Designing a nanobody against the ATP-cone domain of NrdR

How does a binder hold on to a helical surface where leucines and a proline lie among acidic and basic side chains? The nonpolar groups benefit from being covered, while their charged neighbours need either water or a partner. That is the problem posed by our target, the ATP-cone domain of the transcriptional repressor NrdR from Bifidobacterium animalis subsp. lactis.

The target sequence: LLVKKRSGNVEQFDRNKVIAGVRKACQGRPIHEDDLKRLGQQVEEDLRARGVAQVPSDEVGKAILRPLKDLDEVAYLRFASVYQNFEDLED

The starting binder, a nanobody of 120 residues: QVQLQESGGGLVQAGGSLRLSCAASGSTYGIKRMGWYRQAPGKEREFVAGIGRAGLTDYADSVKGRFTISRDNDTVYLQMNSLKPEDTAVYYCAAAFRAFARDPEDMDYWGQGTQVTVSS

Computed backbone of the complex, before any changes:
């Protein structure tokens, strides 16, 4: 599964990049690492279920929003204000 | 300190529909996940459908496309269409403080159960 960045370049989808970006939004929140792992799995399953070889980077960001809101509304709000594309998640 | 009350079970012919309801009461603020589970005689309790506080849903493969879970405040519904004899079971409502909870051992509260019987 590839992610098409705003630049037009592509990179491999990496569940761990999703988890790392969400973890930053969860700083100071009562959230376990297992919750972050489950969230990353849900996002990957969502994206792969679309049946496409490549997704736009903003679709990756959108796919995080609902699971993150289920997990923690404060983290959701922080994330939505900062991260709009897959490349914004940084390692 | 959370009570779950199921309703809507009964006897229905194959191909028919039923709608289950589960009302949660008590200290419900911390509930992040509610779901439906079922247990047929001699079998283990199994996941049917779940819904999170923000509306993220998931389903067991055996019911996908036939059952729909929905939520209105502290009441959760299971619309069951195209029922089969294999769907015969006691259906339990469950709630968890943890997001994404799915396995029965992850659930914190359980209802008493409601019988669903699907005749051929």
């Amino acid at each position: 599964l590839l992610v098409k960045k705003r630049s037009g370049n592509v990179e491999q989808f990496d569940r761990n990049k999703v988890i790392a970006g969400v973890r930053k939004a969860c700083q100071g929140r009562p959230i376990h690492e297992d919750d972050l792992k489950r969230l990353g799995q849900q996002v990957e399953e969502d994206l792969r279920a679309r049946g496409v070889a490549q997704v736009p980077s903003d679709e990756v960001g959108k796919a995080i929003l609902r699971p993150l809101k289920d997990l923690d509304e404060v983290a959701y709000l922080r994330f939505a204000s900062v991260y709009q594309n897959f490349e914004d998640l940084e390692d | 300190q959370v009570q779950l009350q199921e309703s809507g079970g009964g006897l229905v012919q194959a191909g028919g529909s039923l709608r289950l309801s589960c009302a949660a009461s008590g200290s419900t603020y911390g509930i992040k996940r509610m779901g439906w589970y079922r247990q047929a005689p001699g079998k283990e309790r199994e996941f049917v459908a779940g819904i999170g506080r923000a509306g993220l849903t998931d389903y067991a493969d055996s019911v996908k496309g036939r059952f729909t879970i929905s939520r209105d405040n502290d009441t959760v519904y299971l619309q069951m269409n195209s029922l089969k004899p294999e769907d015969t079971a006691v259906y339990y409502c469950a709630a968890a403080f943890r997001a994404f909870a799915r396995d029965p051992e992850d659930m914190d509260y359980w209802g008493q159960g409601t019988q669903v019987t699907v005749s051929s």

Every structure here is computed, and every binding outcome is inferred from those structures, not measured. Residues are numbered sequentially along each chain, without an antibody numbering scheme. All mutations are in the binder, whose three binding loops are CDR1, CDR2 and CDR3.

Is a mutant with G52→S and F100→V going to bind worse than the starting design?

Result: Yes, far worse, the prediction says. In CDR3, F100 lies against target R38, L39, Q42, P67 and L71, while G52 in CDR2 just grazes target D70. The mutant cannot be placed reliably on the target. Valine may be too short to cover the patch, but serine could share the blame.

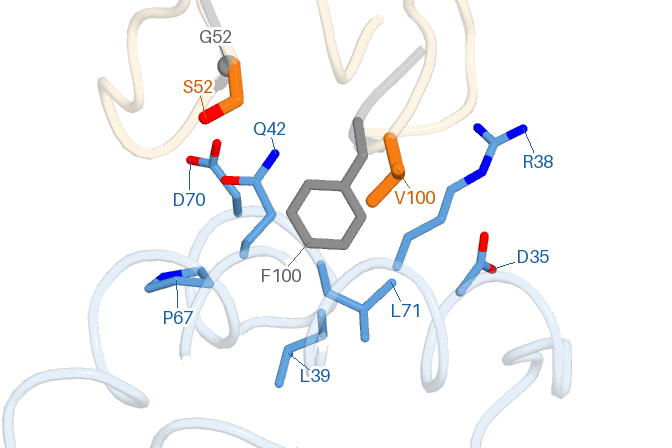
F100→V and G52→S laid onto the earlier design's pose, with old side chains gray, new ones orange, and target residues including L39, P67, D70 and L71 blue. The close-ups each come from a single predicted structure, whose polar contacts are dashed; the discussion ignores those that don't recur across predictions.

If we built L56→I, would it beat the best design so far, still our starting sequence?

Result: Probably not; it is predicted to fall short. L56 in CDR2 rests on target R66 and P67, and with isoleucine no convincing complex emerges. The two side chains are the same size, so branching next to the backbone may be the trouble.

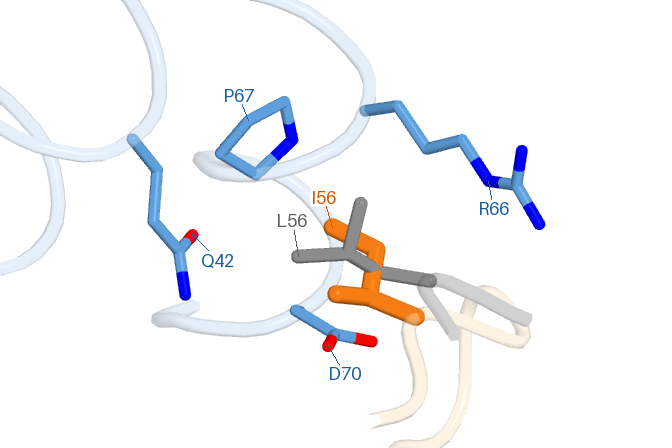
L56→I beside target Q42, R66, P67 and D70.

Does L56→P make a better binder?

Result: No, a poorer one is expected. Again the binder finds no dependable position. Proline probably cannot match leucine's reach toward target R66 and P67, and its ring also constrains the loop's backbone.

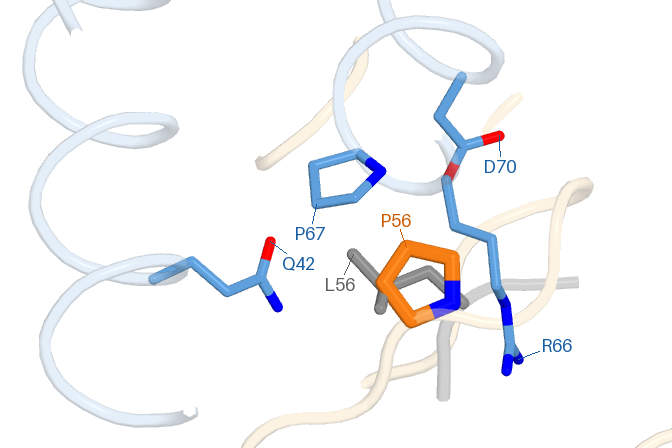
L56→P with target Q42, R66, P67 and D70.

Will G52→Q together with R53→F weaken binding?

Result: Yes, predicted binding is far worse. Both original CDR2 residues only brush target D70, and the mutant has no trustworthy bound arrangement. Glutamine may crowd the space glycine leaves, while phenylalanine removes a positive charge near an acid. We cannot separate those effects here.

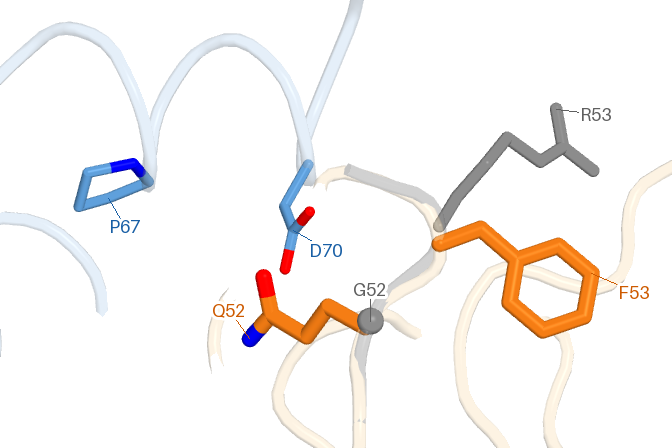
G52→Q and R53→F laid onto the earlier design's pose, near target P67 and D70.

Suppose we make K32→V in CDR1. Would it outdo the best design so far?

Result: Probably not; it is computed to bind worse. K32 donates a hydrogen bond to the backbone of target L71. A valine side chain has no donor, which may be why this mutant's placement is uncertain.

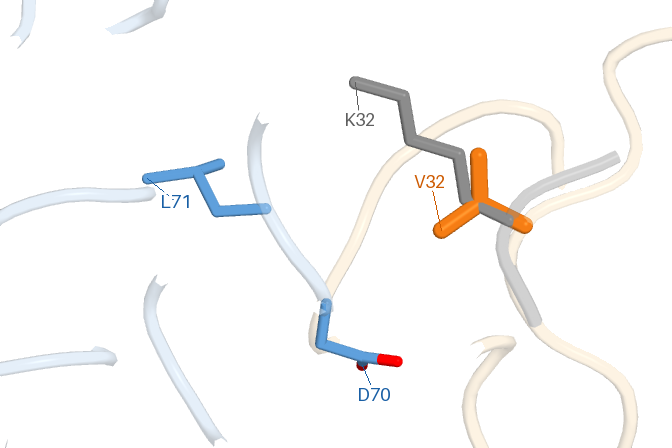
K32→V near target D70 and L71.

Is the version with R53→Y and A99→N the better binder?

Result: No, it is predicted to be much poorer. A99 in CDR3 nestles against target L71, R53 skims target D70, and the mutant yields no credible complex. A polar amide may sit badly against leucine where a methyl group fits, though the tyrosine could also contribute.

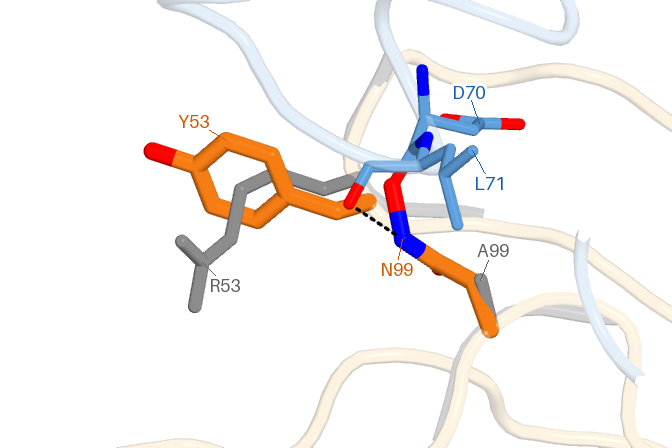
A99→N and R53→Y with target D70 and L71.

Is R53→K alone going to hurt binding?

Result: No, the two are modelled to bind about equally. Lysine keeps the positive charge and the same glancing contact with target D70, so arginine's particular shape seems unnecessary. We keep the starting design.

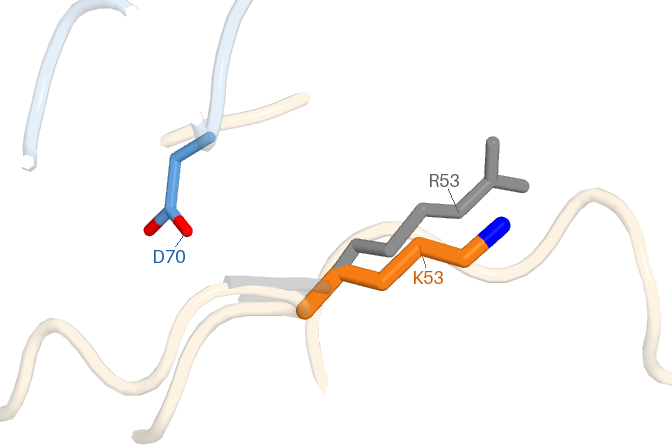
R53→K next to target D70.

Assuming K32→E were built, would it beat the best design so far?

Result: Probably not; it is expected to fall far short. No reliable binding geometry appears. Like valine, charged glutamate cannot donate lysine's hydrogen bond to the backbone of target L71. It also brings negative charge near target D70, which could explain the heavier penalty.

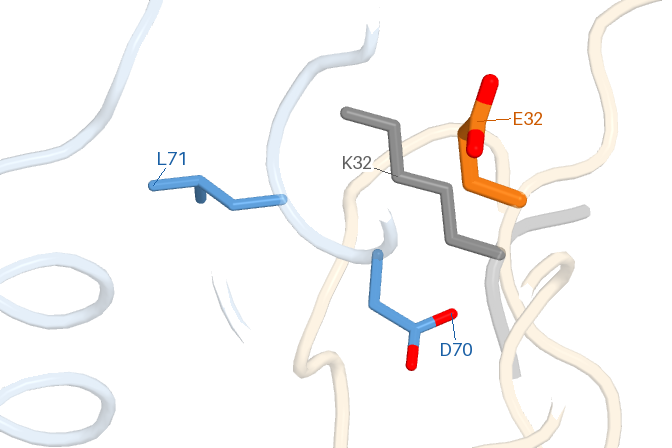
K32→E beside target D70 and L71.

Does Y29→F give us a better binder?

Result: No, they are on par in the prediction. This CDR1 position makes no lasting contact with the target with either ring, so the hydroxyl presumably matters little. The mutation is not carried forward.

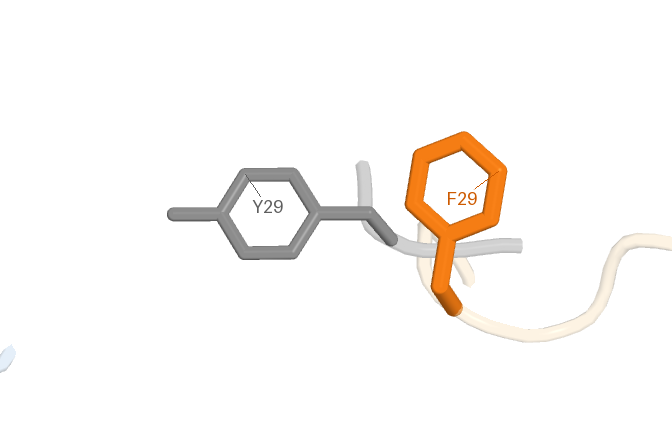
Y29→F, with no target residue close enough to be drawn.

Will the pair G55→E and F100→Q bind worse?

Result: Yes, far worse by computation. The backbone of G55 in CDR2 hydrogen-bonds to target R66, and F100 covers the patch around target L39, P67 and L71. The mutant has no clear seat on the target. Glutamine may be too polar for that patch, and replacing glycine may distort CDR2.

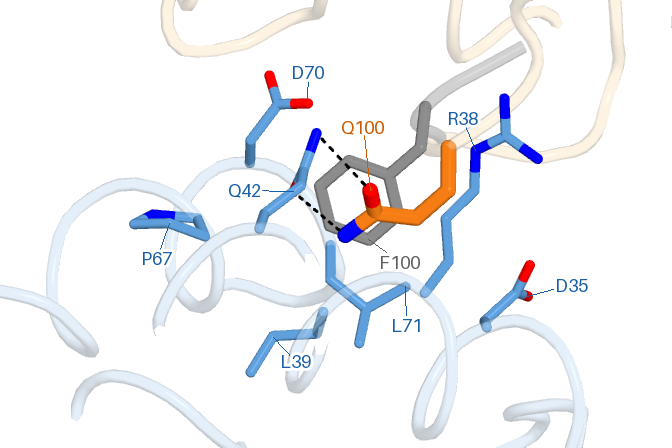
F100→Q among target residues including R38, L39, P67 and L71.

Would a mutant combining L56→F and M at position 100, through F100→M, outperform the best design so far?

Result: Most likely, yes; its predicted binding is better, and we carry both mutations forward. F56 keeps leucine's contacts with target R66 and P67, extends to target Q42 and D70, and makes a backbone hydrogen bond with the latter. M100 lies against target D35, R38, L39 and P67, with a backbone hydrogen bond to R38, but gives up target Q42 and L71.

The surroundings shift too. Salt bridges form from binder R33 to target D70 and from binder D103 to target R38. The backbone hydrogen bond of binder G55 moves from target R66 to D70, and binder K32 loses its bond to target L71. The broader reach of F56 is a plausible cause of the gain, but neither mutation is tested alone.

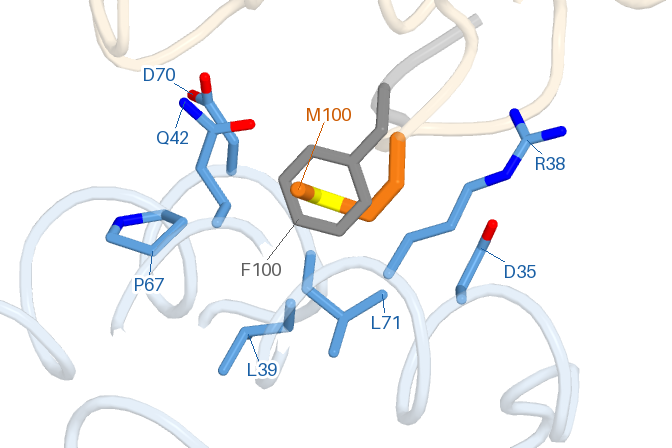
F100→M with target residues including D35, R38, L39 and P67.

On this new background, do R33→Y and R53→G make a better binder?

Result: No, a far poorer one is predicted. Tyrosine cannot replace the salt bridge from R33 in CDR1 to target D70, and glycine may loosen CDR2 where R53 lightly meets the same acid. Either could explain why the mutant lacks a well-defined position.

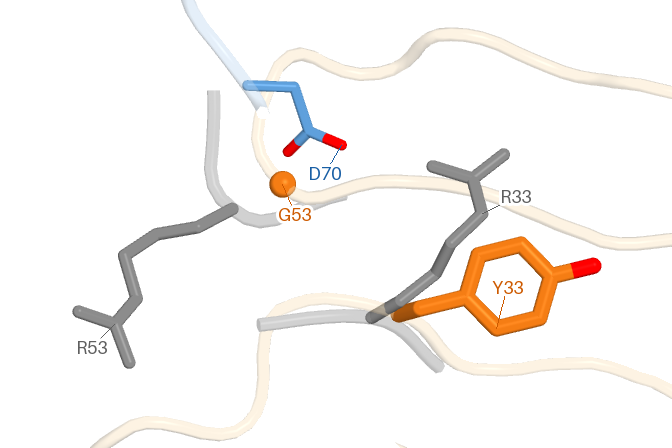
R53→G and R33→Y around target D70.

Is A101→P in CDR3 going to bind the target worse?

Result: No, it is predicted to bind better, and it becomes the best design so far. Alanine only grazes target R38, and proline only grazes target D35. Nearby, binder M100 gains a backbone hydrogen bond to target D35, and binder R102 settles against target R38 despite their like charges. Binder R98 is no longer close to that target arginine, while the salt bridges from binder R33 and D103 disappear.

Proline's own contact does not explain the gain. Its ring may instead hold CDR3 in a shape that suits the target's helix.

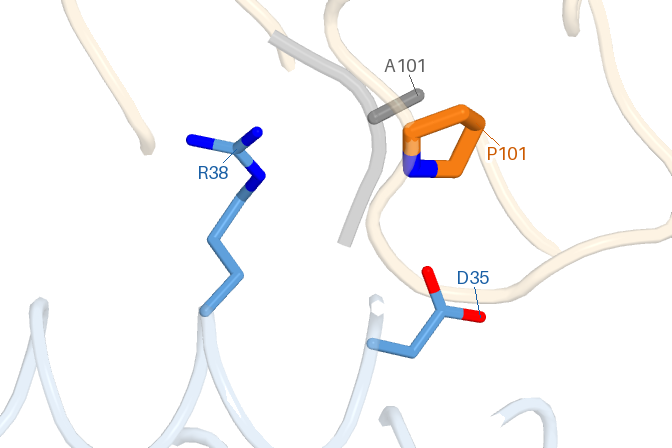
A101→P near target D35 and R38.

If we added A99→N and M100→E, would we beat the best design so far?

Result: Probably not; computed binding falls a long way. A99 and M100 both make backbone hydrogen bonds to target D35, and between them they cover target L39, P67 and L71. The mutant cannot be placed with confidence. Burying an amide and a carboxylate on this greasy surface is probably costly.

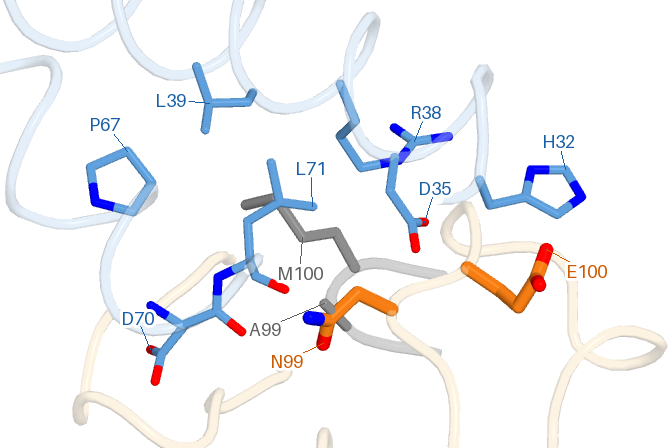
M100→E and A99→N laid onto the earlier design's pose, with target residues including D35, L39, P67 and L71.

Is the mutant with F56→Y and R102→Y a better binder?

Result: No, it is expected to be far poorer. F56 fits among target Q42, R66, P67 and D70, and R102 in CDR3 leans on target R38. Removing that like-charge pairing sounds helpful, yet no persuasive complex results. The added hydroxyl at position 56 may lack room, or the ring at 102 may disturb its loop.

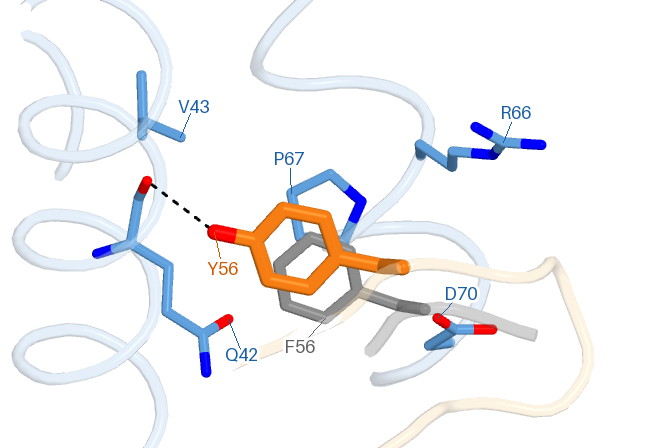
F56→Y among target Q42, V43, R66, P67 and D70.

Are D58→E and R102→L going to weaken binding?

Result: Yes, by a large predicted margin. E58 in CDR2 keeps aspartate's hydrogen bond to target Q42, presses against that residue, and adds a salt bridge to target R38. L102 still touches target R38, now without repulsion. These contacts look favorable and do not account for the loss.

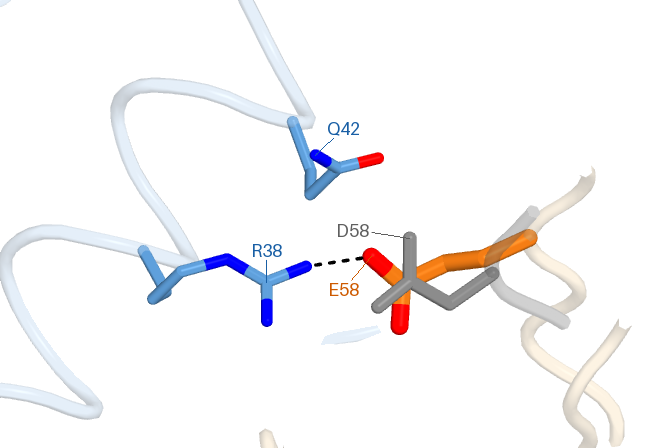
D58→E beside target R38 and Q42.

Would G52→A, built on its own, surpass the best design so far?

Result: Probably not; it is modelled to bind far worse. The new methyl presses on target D70, which glycine scarcely reaches. Meanwhile, binder F56 loses contact with target R66, and binder M100 loses its backbone hydrogen bond to target D35. Even a methyl seems enough to nudge the interface out of place, which fits the earlier mutants containing serine or glutamine here.

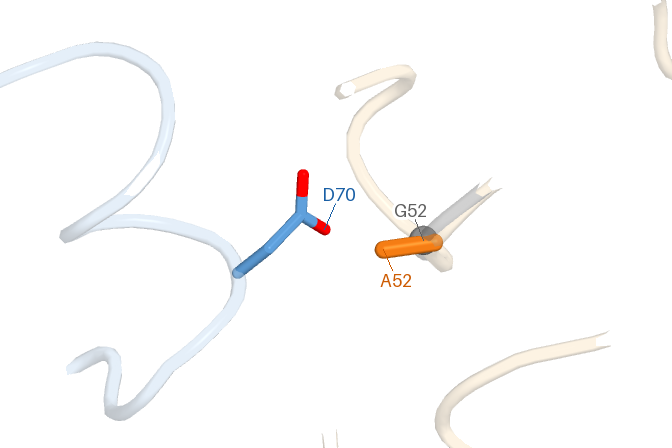
G52→A next to target D70.

Do R53→N and M100→F together give a better binder?

Result: Yes, the prediction favors this mutant, and both mutations stay. N53 retains the backbone hydrogen bond to target D70 that R53 makes by this stage. F100 keeps methionine's backbone bond to target D35 and its packing against target D35, L39 and P67. It loses the backbone bond to target R38 but spreads over that residue and target D70 and L71. Binder D58 also comes near the like charge of target E45. Wider coverage by the ring may drive the gain, although asparagine's share is unknown.

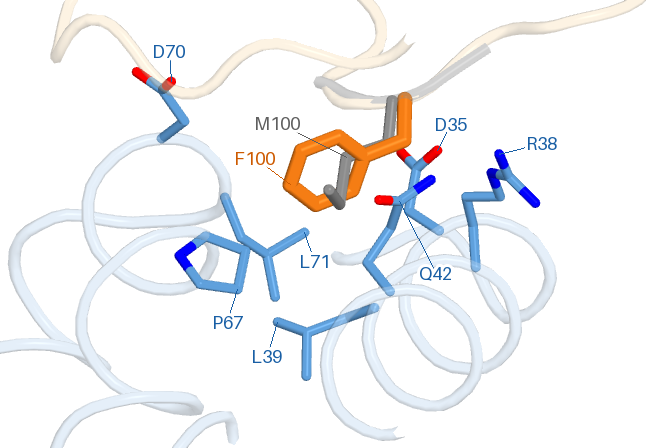
M100→F among target D35, R38, L39, Q42, P67, D70 and L71.

That mutant is the best design overall. It differs from the start by R53→N, L56→F and A101→P, with position 100 back at phenylalanine. It is predicted to bind far better than the starting design, though confidence in its modelled interface is only moderate.

Its sequence: QVQLQESGGGLVQAGGSLRLSCAASGSTYGIKRMGWYRQAPGKEREFVAGIGNAGFTDYADSVKGRFTISRDNDTVYLQMNSLKPEDTAVYYCAAAFRAFPRDPEDMDYWGQGTQVTVSS

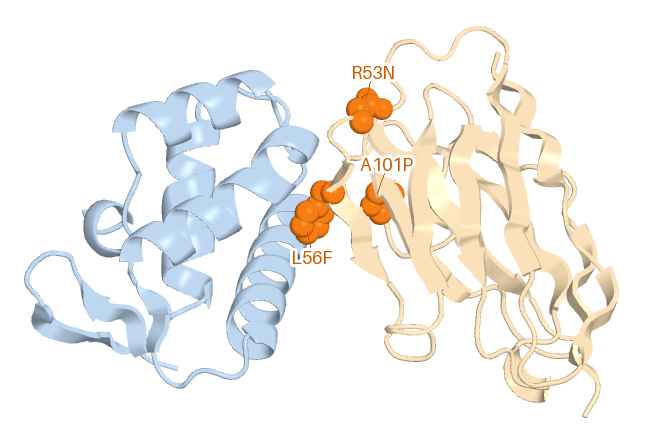
The whole final complex, with the target pale blue, the binder pale orange, and the side chains that differ from the start as orange spheres.

So what does this target want from a binder? The predictions favor large nonpolar side chains at two positions: F100 over target L39, P67 and L71, and F56 across target Q42, R66, P67 and D70. Around them they favor small residues, with A99 against target L71, A54 against target K69 and D70, and glycine at 52. Proline suits position 101, perhaps by shaping CDR3.

Polar contacts complete the final model. Binder K32 again hydrogen-bonds to the backbone of target L71, and binder R33 again pairs with target D70. Binder R98 forms a salt bridge with target D35, as binder D58 does with target R38. Position 53 accepts arginine, lysine or asparagine in the backgrounds tried, and position 29 accepts either tyrosine or phenylalanine.

The predictions argue against a side chain at 52, isoleucine or proline at 56, and valine or especially glutamate at 32. With less certainty, because those mutations come in pairs, they also disfavor asparagine at 99, short or polar side chains at 100, tyrosine at 33 or 56, and lengthening D58 or replacing R102. Above all, they favor a close fit over the nonpolar patch, with room left beside target D70.